Shaping a minibinder against an invasion associated locus B protein

The surface this binder covers is a stretch of beta strands and their adjoining loops on an invasion associated locus B family protein from Sphingomonadales. The strands mix glycines with hydrophobic and polar side chains, while the loops contribute acidic residues.

The target sequence is: MKFAKAAAVLLAVSTTAQAQESNWGYFQDETETKGVRLLQAGVVAENGAQLILKCEEPGETKVIGVVVTDVNLTGARPRPPERPVFLRFDNGGPKEVRWFYYPNSVIATNTKRNPLIGPFITQLADAKTLEVRLEPEKGSPVQIQFNVTGAREAIGRVFENCKDKNPLR

The starting design, a helical minibinder of 75 residues, is: MIELEFDVNEPVESEEAFVEKYIEQLWEYYRANGKAATDDLIVNTLLRASDKRKYRRAMLALREAFKERVAREAA

Computed backbone of the complex, before any changes:
């Protein structure tokens, strides 16, 4: 005689308990670049801004963070200016970082003197919210709130896809 | 299975026209596939359109119209 009813219940519970809600979406190229189908992961704020994790460029292995906005932040520049970005994870205090400003985005990437990605990823991994304040050259500051729940998995997938060393290990 | 795909390279005449074109298709997708699949479709489409401002704006307008439709049907 089968024991089965308790086993069926255990199967269902196990599956549903592990299907956590995540606010992260994914986009992966259909074609390979250097043997890799590049993966981007991101969240979209209520106002439509995006936070994206991806490889720096196609065929590169370094992960960067990007915040995309419809607000013009700066004019076109031969070199992107490093300007303040204020980050607040969950109910923590706001912290100033300096990221590279483009007309409709800001980019977190490592520099010789400032290894930005590790600390950013470490703070992001278990956060539920990330508040970002951007300072355009003209006009009012841009305030963005992201629901970043599920970031640890997104980080893992992007770093693995990019073949970059995950700071969380 | 109801399928719905967005071509982020298609021309967009206006946000209003885009919403009119897709709102019933998105609603039917939601009814067939559920909230999680629909949220994924919307977010993944927005990510594919990250560098296509006009399309992104239209898709955001569709997202808001869809949210309103869901709220109305729940009442």
């Amino acid at each position: 005689m089968k024991f089965a009813k308790a086993a069926a219940v255990l199967l269902a519970v196990s599956t549903t308990a592990q299907a956590q809600e995540s606010n992260w979406g994914y986009f992966q190229d259909e074609t390979e670049t250097k043997g890799v189908r590049l993966l981007q992961a991101g969240v979209v704020a209520e106002n439509g801004a995006q936070l994206i994790l991806k490889c720096e460029e196609p065929g590169e292995t370094k992960v960067i963070g990007v915040v995309v906005t419809d607000v013009n932040l700066t004019g076109a520049r031969p070199r992107p200016p490093e300007r303040p970005v204020f980050l607040r994870f969950d109910n923590g205090g706001p912290k100033e970082v300096r990221w590279f400003y483009y007309p409709n985005s800001v980019i977190a990437t490592n520099t010789k003197r400032n290894p930005l990605i590790g600390p950013f990823i470490t703070q992001l991994a278990d956060a539920k919210t990330l508040e970002v304040r951007l300072e355009p050259e003209k006009g009012s500051p841009v305030q963005i709130q992201f629901n970043v729940t599920g970031a640890r998995e997104a980080i893992g997938r992007v770093f693995e896809n990019c073949k970059d060393k995950n700071p969380l290990r | 299975m109801i399928e719905l795909e967005f071509d982020v390279n298609e021309p967009v005449e206006s946000e209003e026209a885009f919403v009119e074109k897709y709102i019933e298709q998105l609603w039917e997708y939601y009814r067939a596939n559920g909230k999680a699949a629909t949220d994924d479709l919307i977010v993944n489409t927005l990510l594919r359109a990250s560098d296509k401002r006009k399309y992104r704006r239209a898709m955001l307008a569709l997202r808001e119209a869809f949210k309103e439709r869901v709220a109305r049907e729940a009442a």

All structures and binding effects described here are computer predictions, not measurements. Each variant is built from, and compared with, the best design so far, called the working design.

Is it true that R53Y would impair recognition of the target? Yes, recognition is predicted to suffer. In the binder's third helix, R53 only grazes target D70 and N104, whereas tyrosine rests against D70. That closer contact may be a poor trade for a positive charge near an acidic residue.

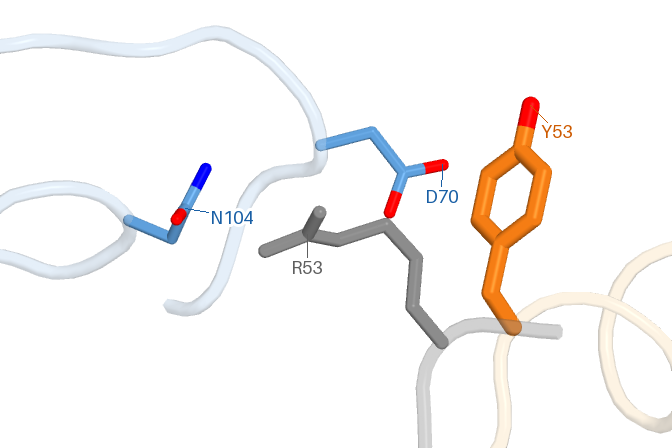
R53Y beside target D70 and N104, with the old side chain in gray, the new one in orange and target residues in blue. These views use one predicted model apiece and draw its polar contacts as dashes; the description keeps to bonds found in a majority of the models.

Does R56Q improve binding? No, predicted binding is much worse. R56, also in the third helix, forms a salt bridge with target D70. Neutral glutamine cannot replace that pairing, and the variant has no reliable placement on the target, suggesting that the arginine helps anchor the binder.

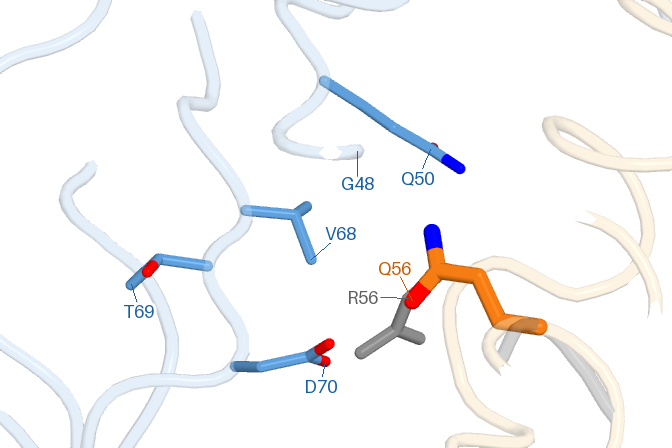
R56Q, laid onto the earlier design's pose, with target G48, Q50, V68, T69 and D70.

Is L47A/S50M likely to gain or lose affinity? It is expected to lose a great deal. In the binder's second helix, L47 lies against target G25, Y26 and G42, while S50 brushes target Q50, I52 and V68. No convincing bound arrangement survives. Alanine may leave a gap, or methionine may crowd its neighbors, but the effects cannot be separated here.

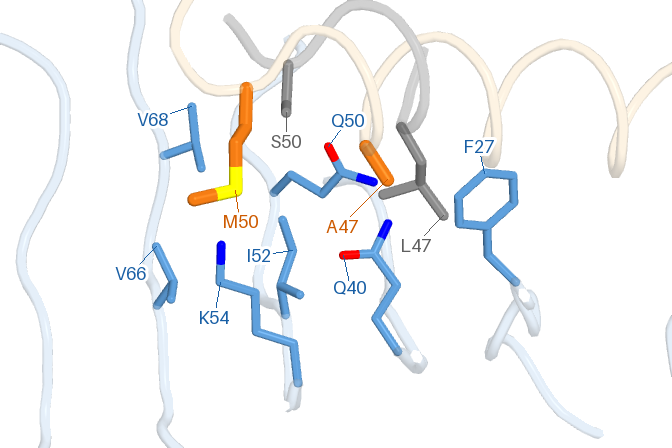
L47A/S50M among target residues including F27, Q40, Q50, I52 and V68.

Would L47Q weaken recognition? Yes, severely, according to the prediction, and the binder's position becomes uncertain. Target G25 and G42 have no side chains, leaving room for leucine to settle close to the strands. A flexible, polar glutamine probably fills that space poorly.

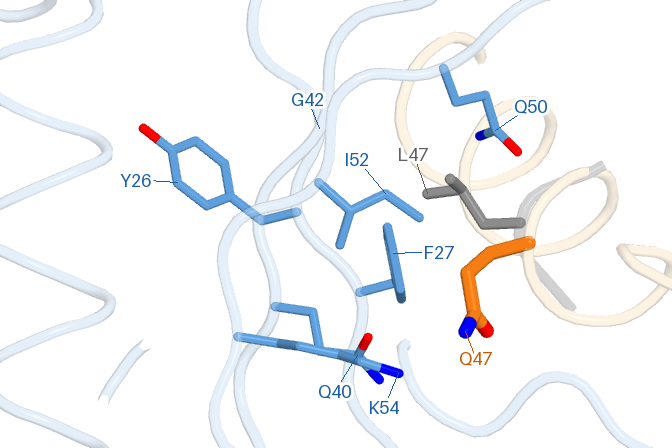
L47Q with nearby target residues including Y26, F27, Q40 and G42.

Does N44S help the binder hold its target? No, modelled binding is worse. N44, in the second helix, makes a hydrogen bond to the backbone of target Y26. Serine only skims target Y26 and F27, and is probably too short to make the same bond.

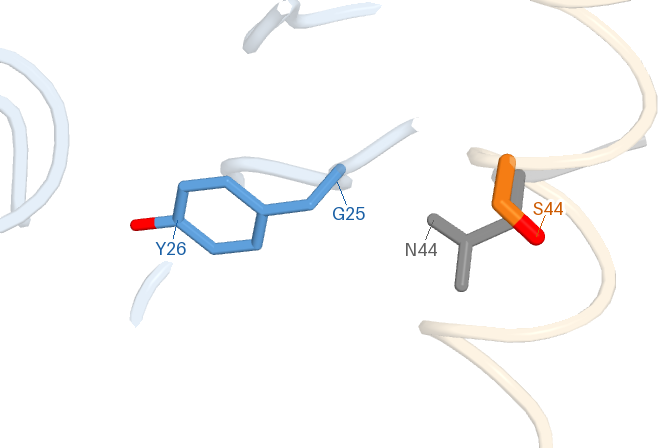
N44S next to target G25 and Y26.

Which way does K67E move affinity? The prediction is a loss. K67, in the third helix, has a salt bridge with target E46, whereas glutamate finds no lasting partner. The binder also shifts, and its E64 no longer sits near the like charge of target E46. That relief apparently does not make up for the lost attraction.

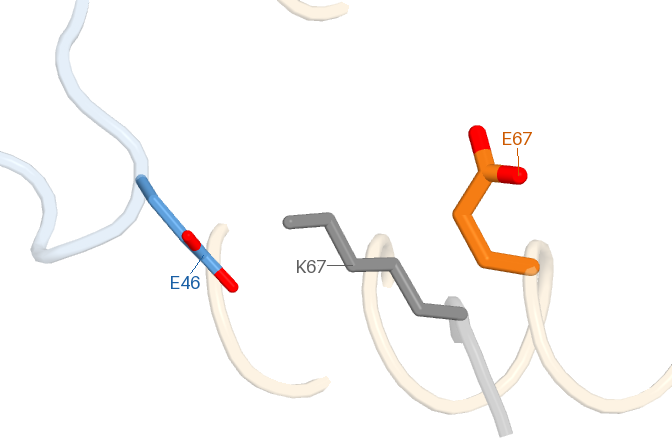
K67E and target E46.

Would R48F/R56Y impair recognition? Yes, the predicted damage is large. Binder R48, in the second helix, leans on target F27, and binder R56 pairs with target D70. With aromatic rings in their place, no dependable complex emerges. Losing the salt bridge would fit the R56Q result, though either mutation could contribute.

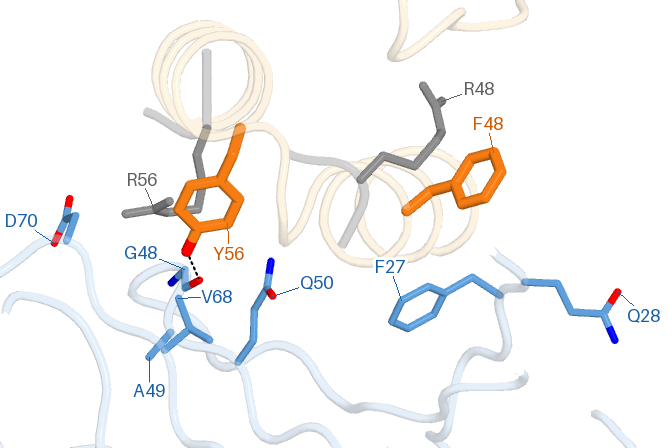
R48F/R56Y with target residues including F27, Q50, V68 and D70.

Does L46Y strengthen binding? No, computed binding falls sharply. L46, in the second helix, nestles against target V44, and its backbone makes a hydrogen bond to target Q50. The tyrosine variant cannot be placed with confidence, perhaps because a large ring with a polar tip does not suit this hydrophobic spot.

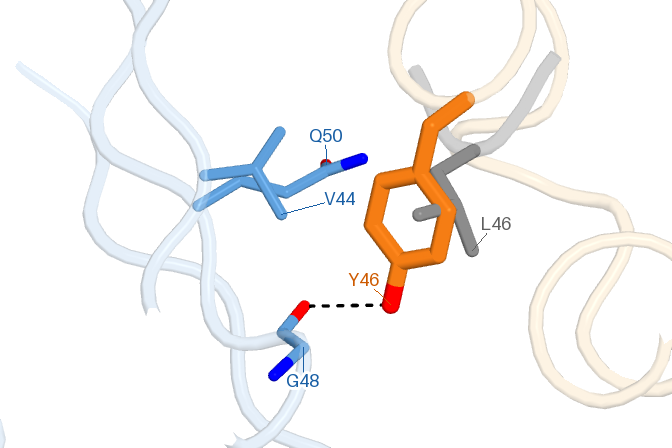
L46Y beside target V44, G48 and Q50.

Should N44Q/L47T raise or lower affinity? It is predicted to lower it greatly. Glutamine lengthens the binder side chain that bonds to target Y26, and threonine shortens the one covering target G25 and G42. With no trustworthy bound structure, the blame cannot be divided, although both positions have already proved sensitive.

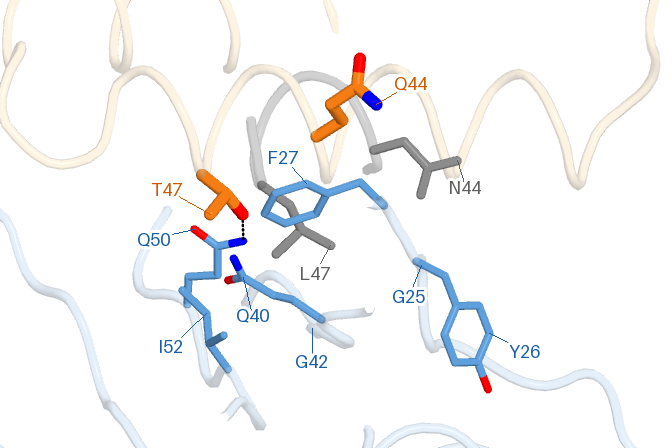
N44Q/L47T with target residues including G25, Y26, F27 and G42.

Is it true that D40K/D51S would harm recognition? No, recognition is predicted to improve. Binder D40, in the second helix, has no stable contact with the target, but lysine reaches the backbone of target S22 and W24, where its amino group can donate hydrogen bonds. Binder position 51, in a loop, has no regular partner before or after. The lysine offers a plausible explanation, but neither mutation is tested alone. Both enter the working design.

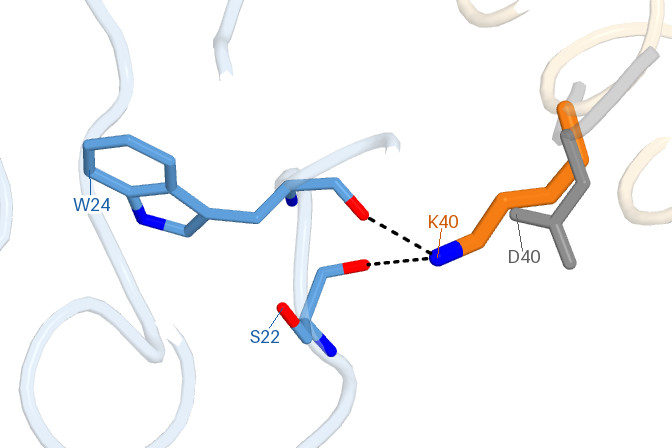
D40K with target S22 and W24.

Does R48V improve binding? No, it is expected to weaken it. Valine still touches target F27, as the binder's arginine does, so the contacts alone do not explain the loss. Arginine's longer side chain may cover the ring better.

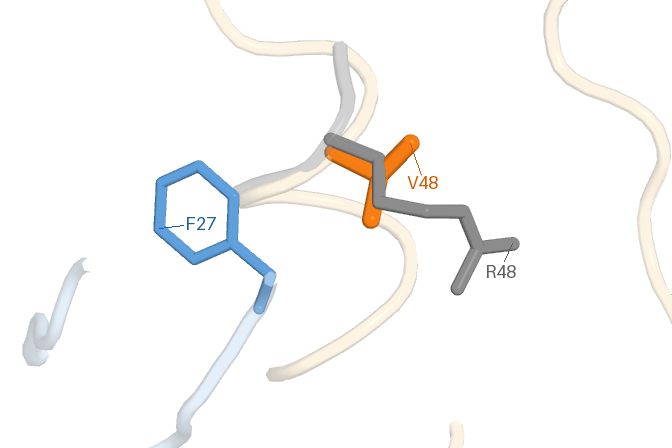
R48V beside target F27.

Is L47M likely to gain or lose affinity? A large loss is predicted. In the working design, L47 fits against target G25, Y26, F27, G42 and I52. Methionine keeps G25, G42 and I52 but exchanges the aromatic neighbors for target Q40 and A41. Being hydrophobic seems insufficient here, and leucine's branched shape probably matters.

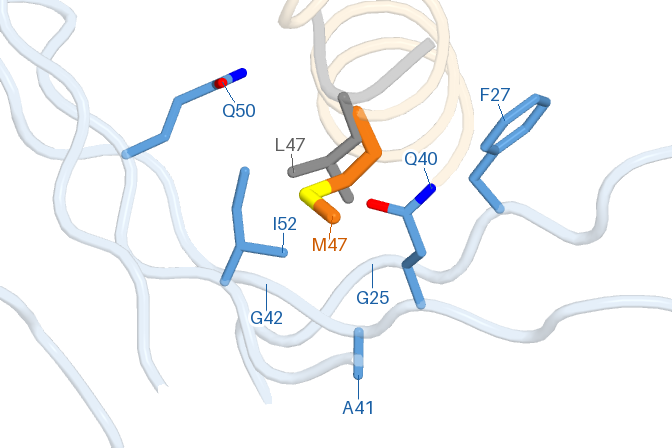
L47M among target residues including G25, F27, Q40, A41, G42 and I52.

Would F18Y weaken recognition? No, the prediction is an improvement. Neither residue at this position in the binder's first helix keeps contact with the target, but binder R53 now settles against target N104. The added hydroxyl may act indirectly, by adjusting how the helices sit together. F18Y joins the working design.

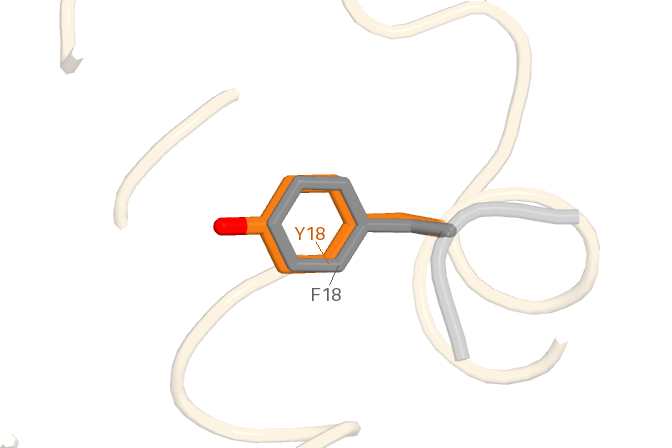
F18Y, with no target residue close enough to be drawn.

Does M59F strengthen binding? Yes, modelled binding improves. This third-helix position has no persistent target contact with either side chain, yet the binder's V43 gains contact with target G25 and the target's own V43. The rigid ring may alter the binder's internal packing and bring the second helix into a better fit. M59F is carried forward.

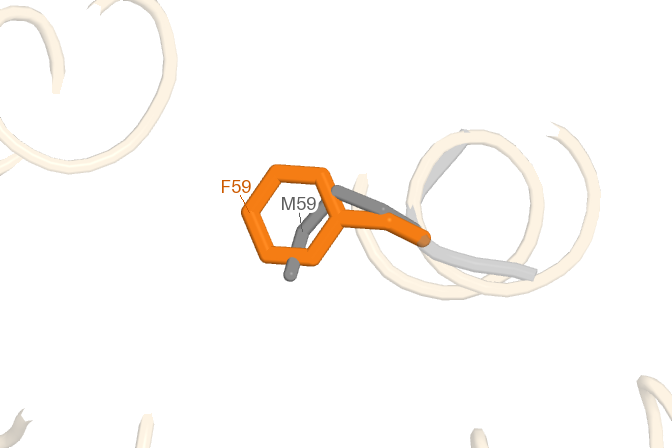
M59F, with no target residue near enough to appear.

Which way does L47N move affinity? Predicted affinity drops. Asparagine keeps the binder's backbone hydrogen bond to target Q40, but replaces leucine's nonpolar contacts with hydrogen bonds to Q40 and the backbone of target G25 and G42. Elsewhere, binder V43 trades target V43 for W24, binder R56 meets target Q50, and binder K67 loses its bond to the backbone of target E46. The new bonds may partly compensate, which could explain why the loss is milder than with glutamine or methionine.

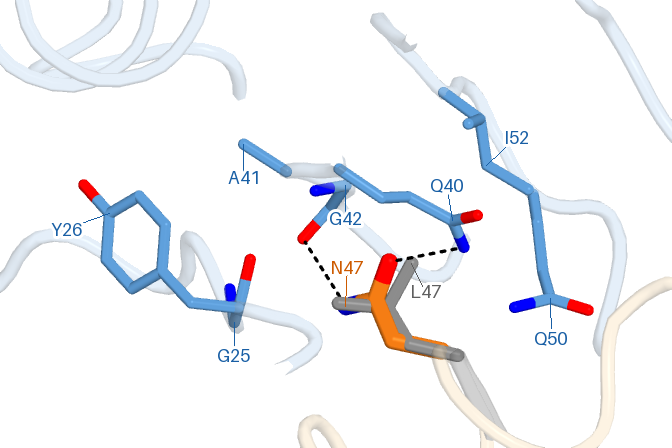
L47N with target residues including G25, Y26, Q40 and G42.

Would L46Q impair recognition? Yes, heavily, in the prediction. Glutamine retains the contact with target V44 and the backbone bond to target Q50. However, binder V43 loses target V43 and V44, and binder R53 loses its hydrogen bond to target N104. Binder L60 and R63 gain contacts with target N47 and E46, respectively, while binder E64 comes near E46's like charge. A polar group at this hydrophobic spot appears to unsettle the wider interface.

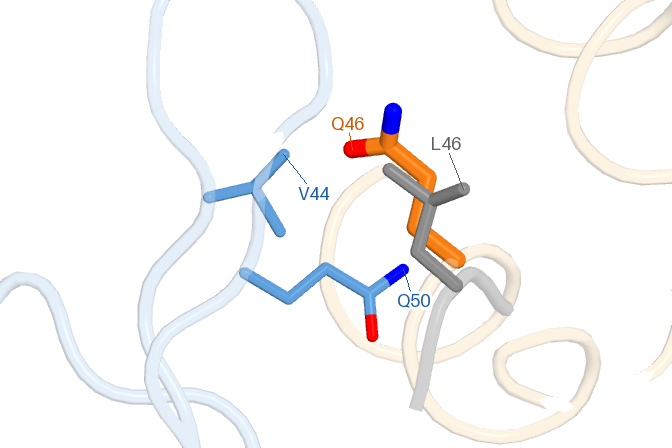
L46Q beside target V44 and Q50.

Does S50T improve binding? No, it is predicted to be roughly neutral. The binder's serine only lightly meets target Q40, Q50, I52 and V68, while threonine, with its extra methyl group, presses against I52. Binder R53 and R56 lose their snug fit against target N104 and V68, respectively, which may cancel the gain. The working design keeps serine.

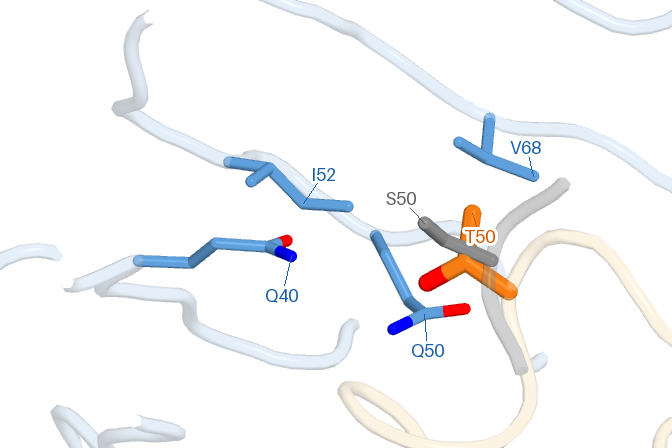
S50T with target Q40, Q50, I52 and V68.

Should L46V/K67Y raise or lower affinity? It is expected to lower it. Valine touches target V44 and Q50 but lacks the backbone hydrogen bond to Q50. Tyrosine gives up lysine's salt bridge and hydrogen bond with target E46. Binder R53 switches its hydrogen bond from target N104 to the backbone of target D70, and binder V43 and R56 lose contact with target V43 and V68, respectively. Either mutation could account for the decline.

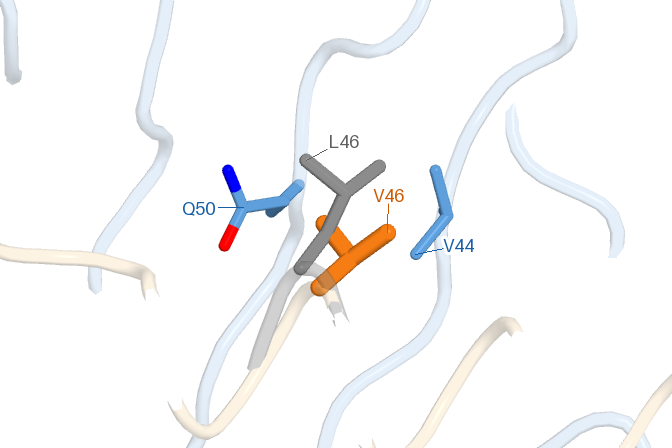
L46V beside target V44 and Q50.

The best design overall carries F18Y/D40K/D51S/M59F. It is predicted to bind far better than the starting design, with a confidently modelled interface.

Its sequence is: MIELEFDVNEPVESEEAYVEKYIEQLWEYYRANGKAATDKLIVNTLLRASSKRKYRRAFLALREAFKERVAREAA

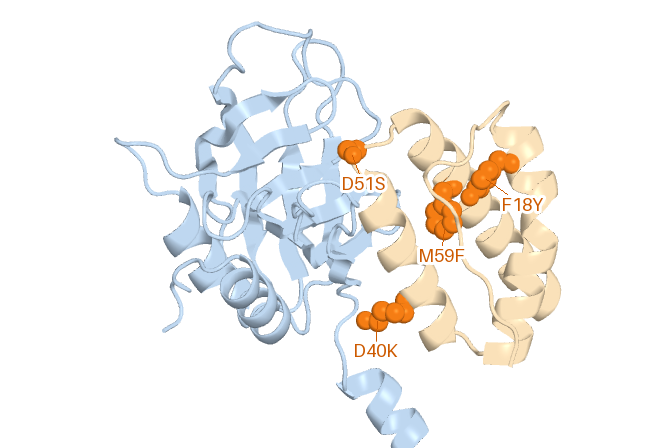
The whole final complex, with the target in pale blue, the binder in pale orange and side chains that differ from the start as orange spheres.

The predictions favor a binder that lays hydrophobic side chains of a particular shape across the target's strands. Binder L47 covers the area around target G25, binder L46 sits against target V44, and binder V43 extends that patch. Every variant that replaces either leucine fares worse, whether the new residue is smaller, larger, polar or simply a different hydrophobic shape. Alongside them, binder N44 has the reach to bond with the backbone of target Y26, and the long R48 suits target F27 better than valine does.

Around that center, the predictions favor long, positively charged side chains on the binder: R56 for target D70, K67 for target E46, and R53 near target N104. Binder R63 and K40 also bond to the target's backbone, though neither is tested alone. Positions away from the interface are worth exploring, as the aromatic Y18 and F59 suggest. The changes to avoid are those that reshape the central leucines, shorten N44 or remove positive charge facing the target's acidic loops.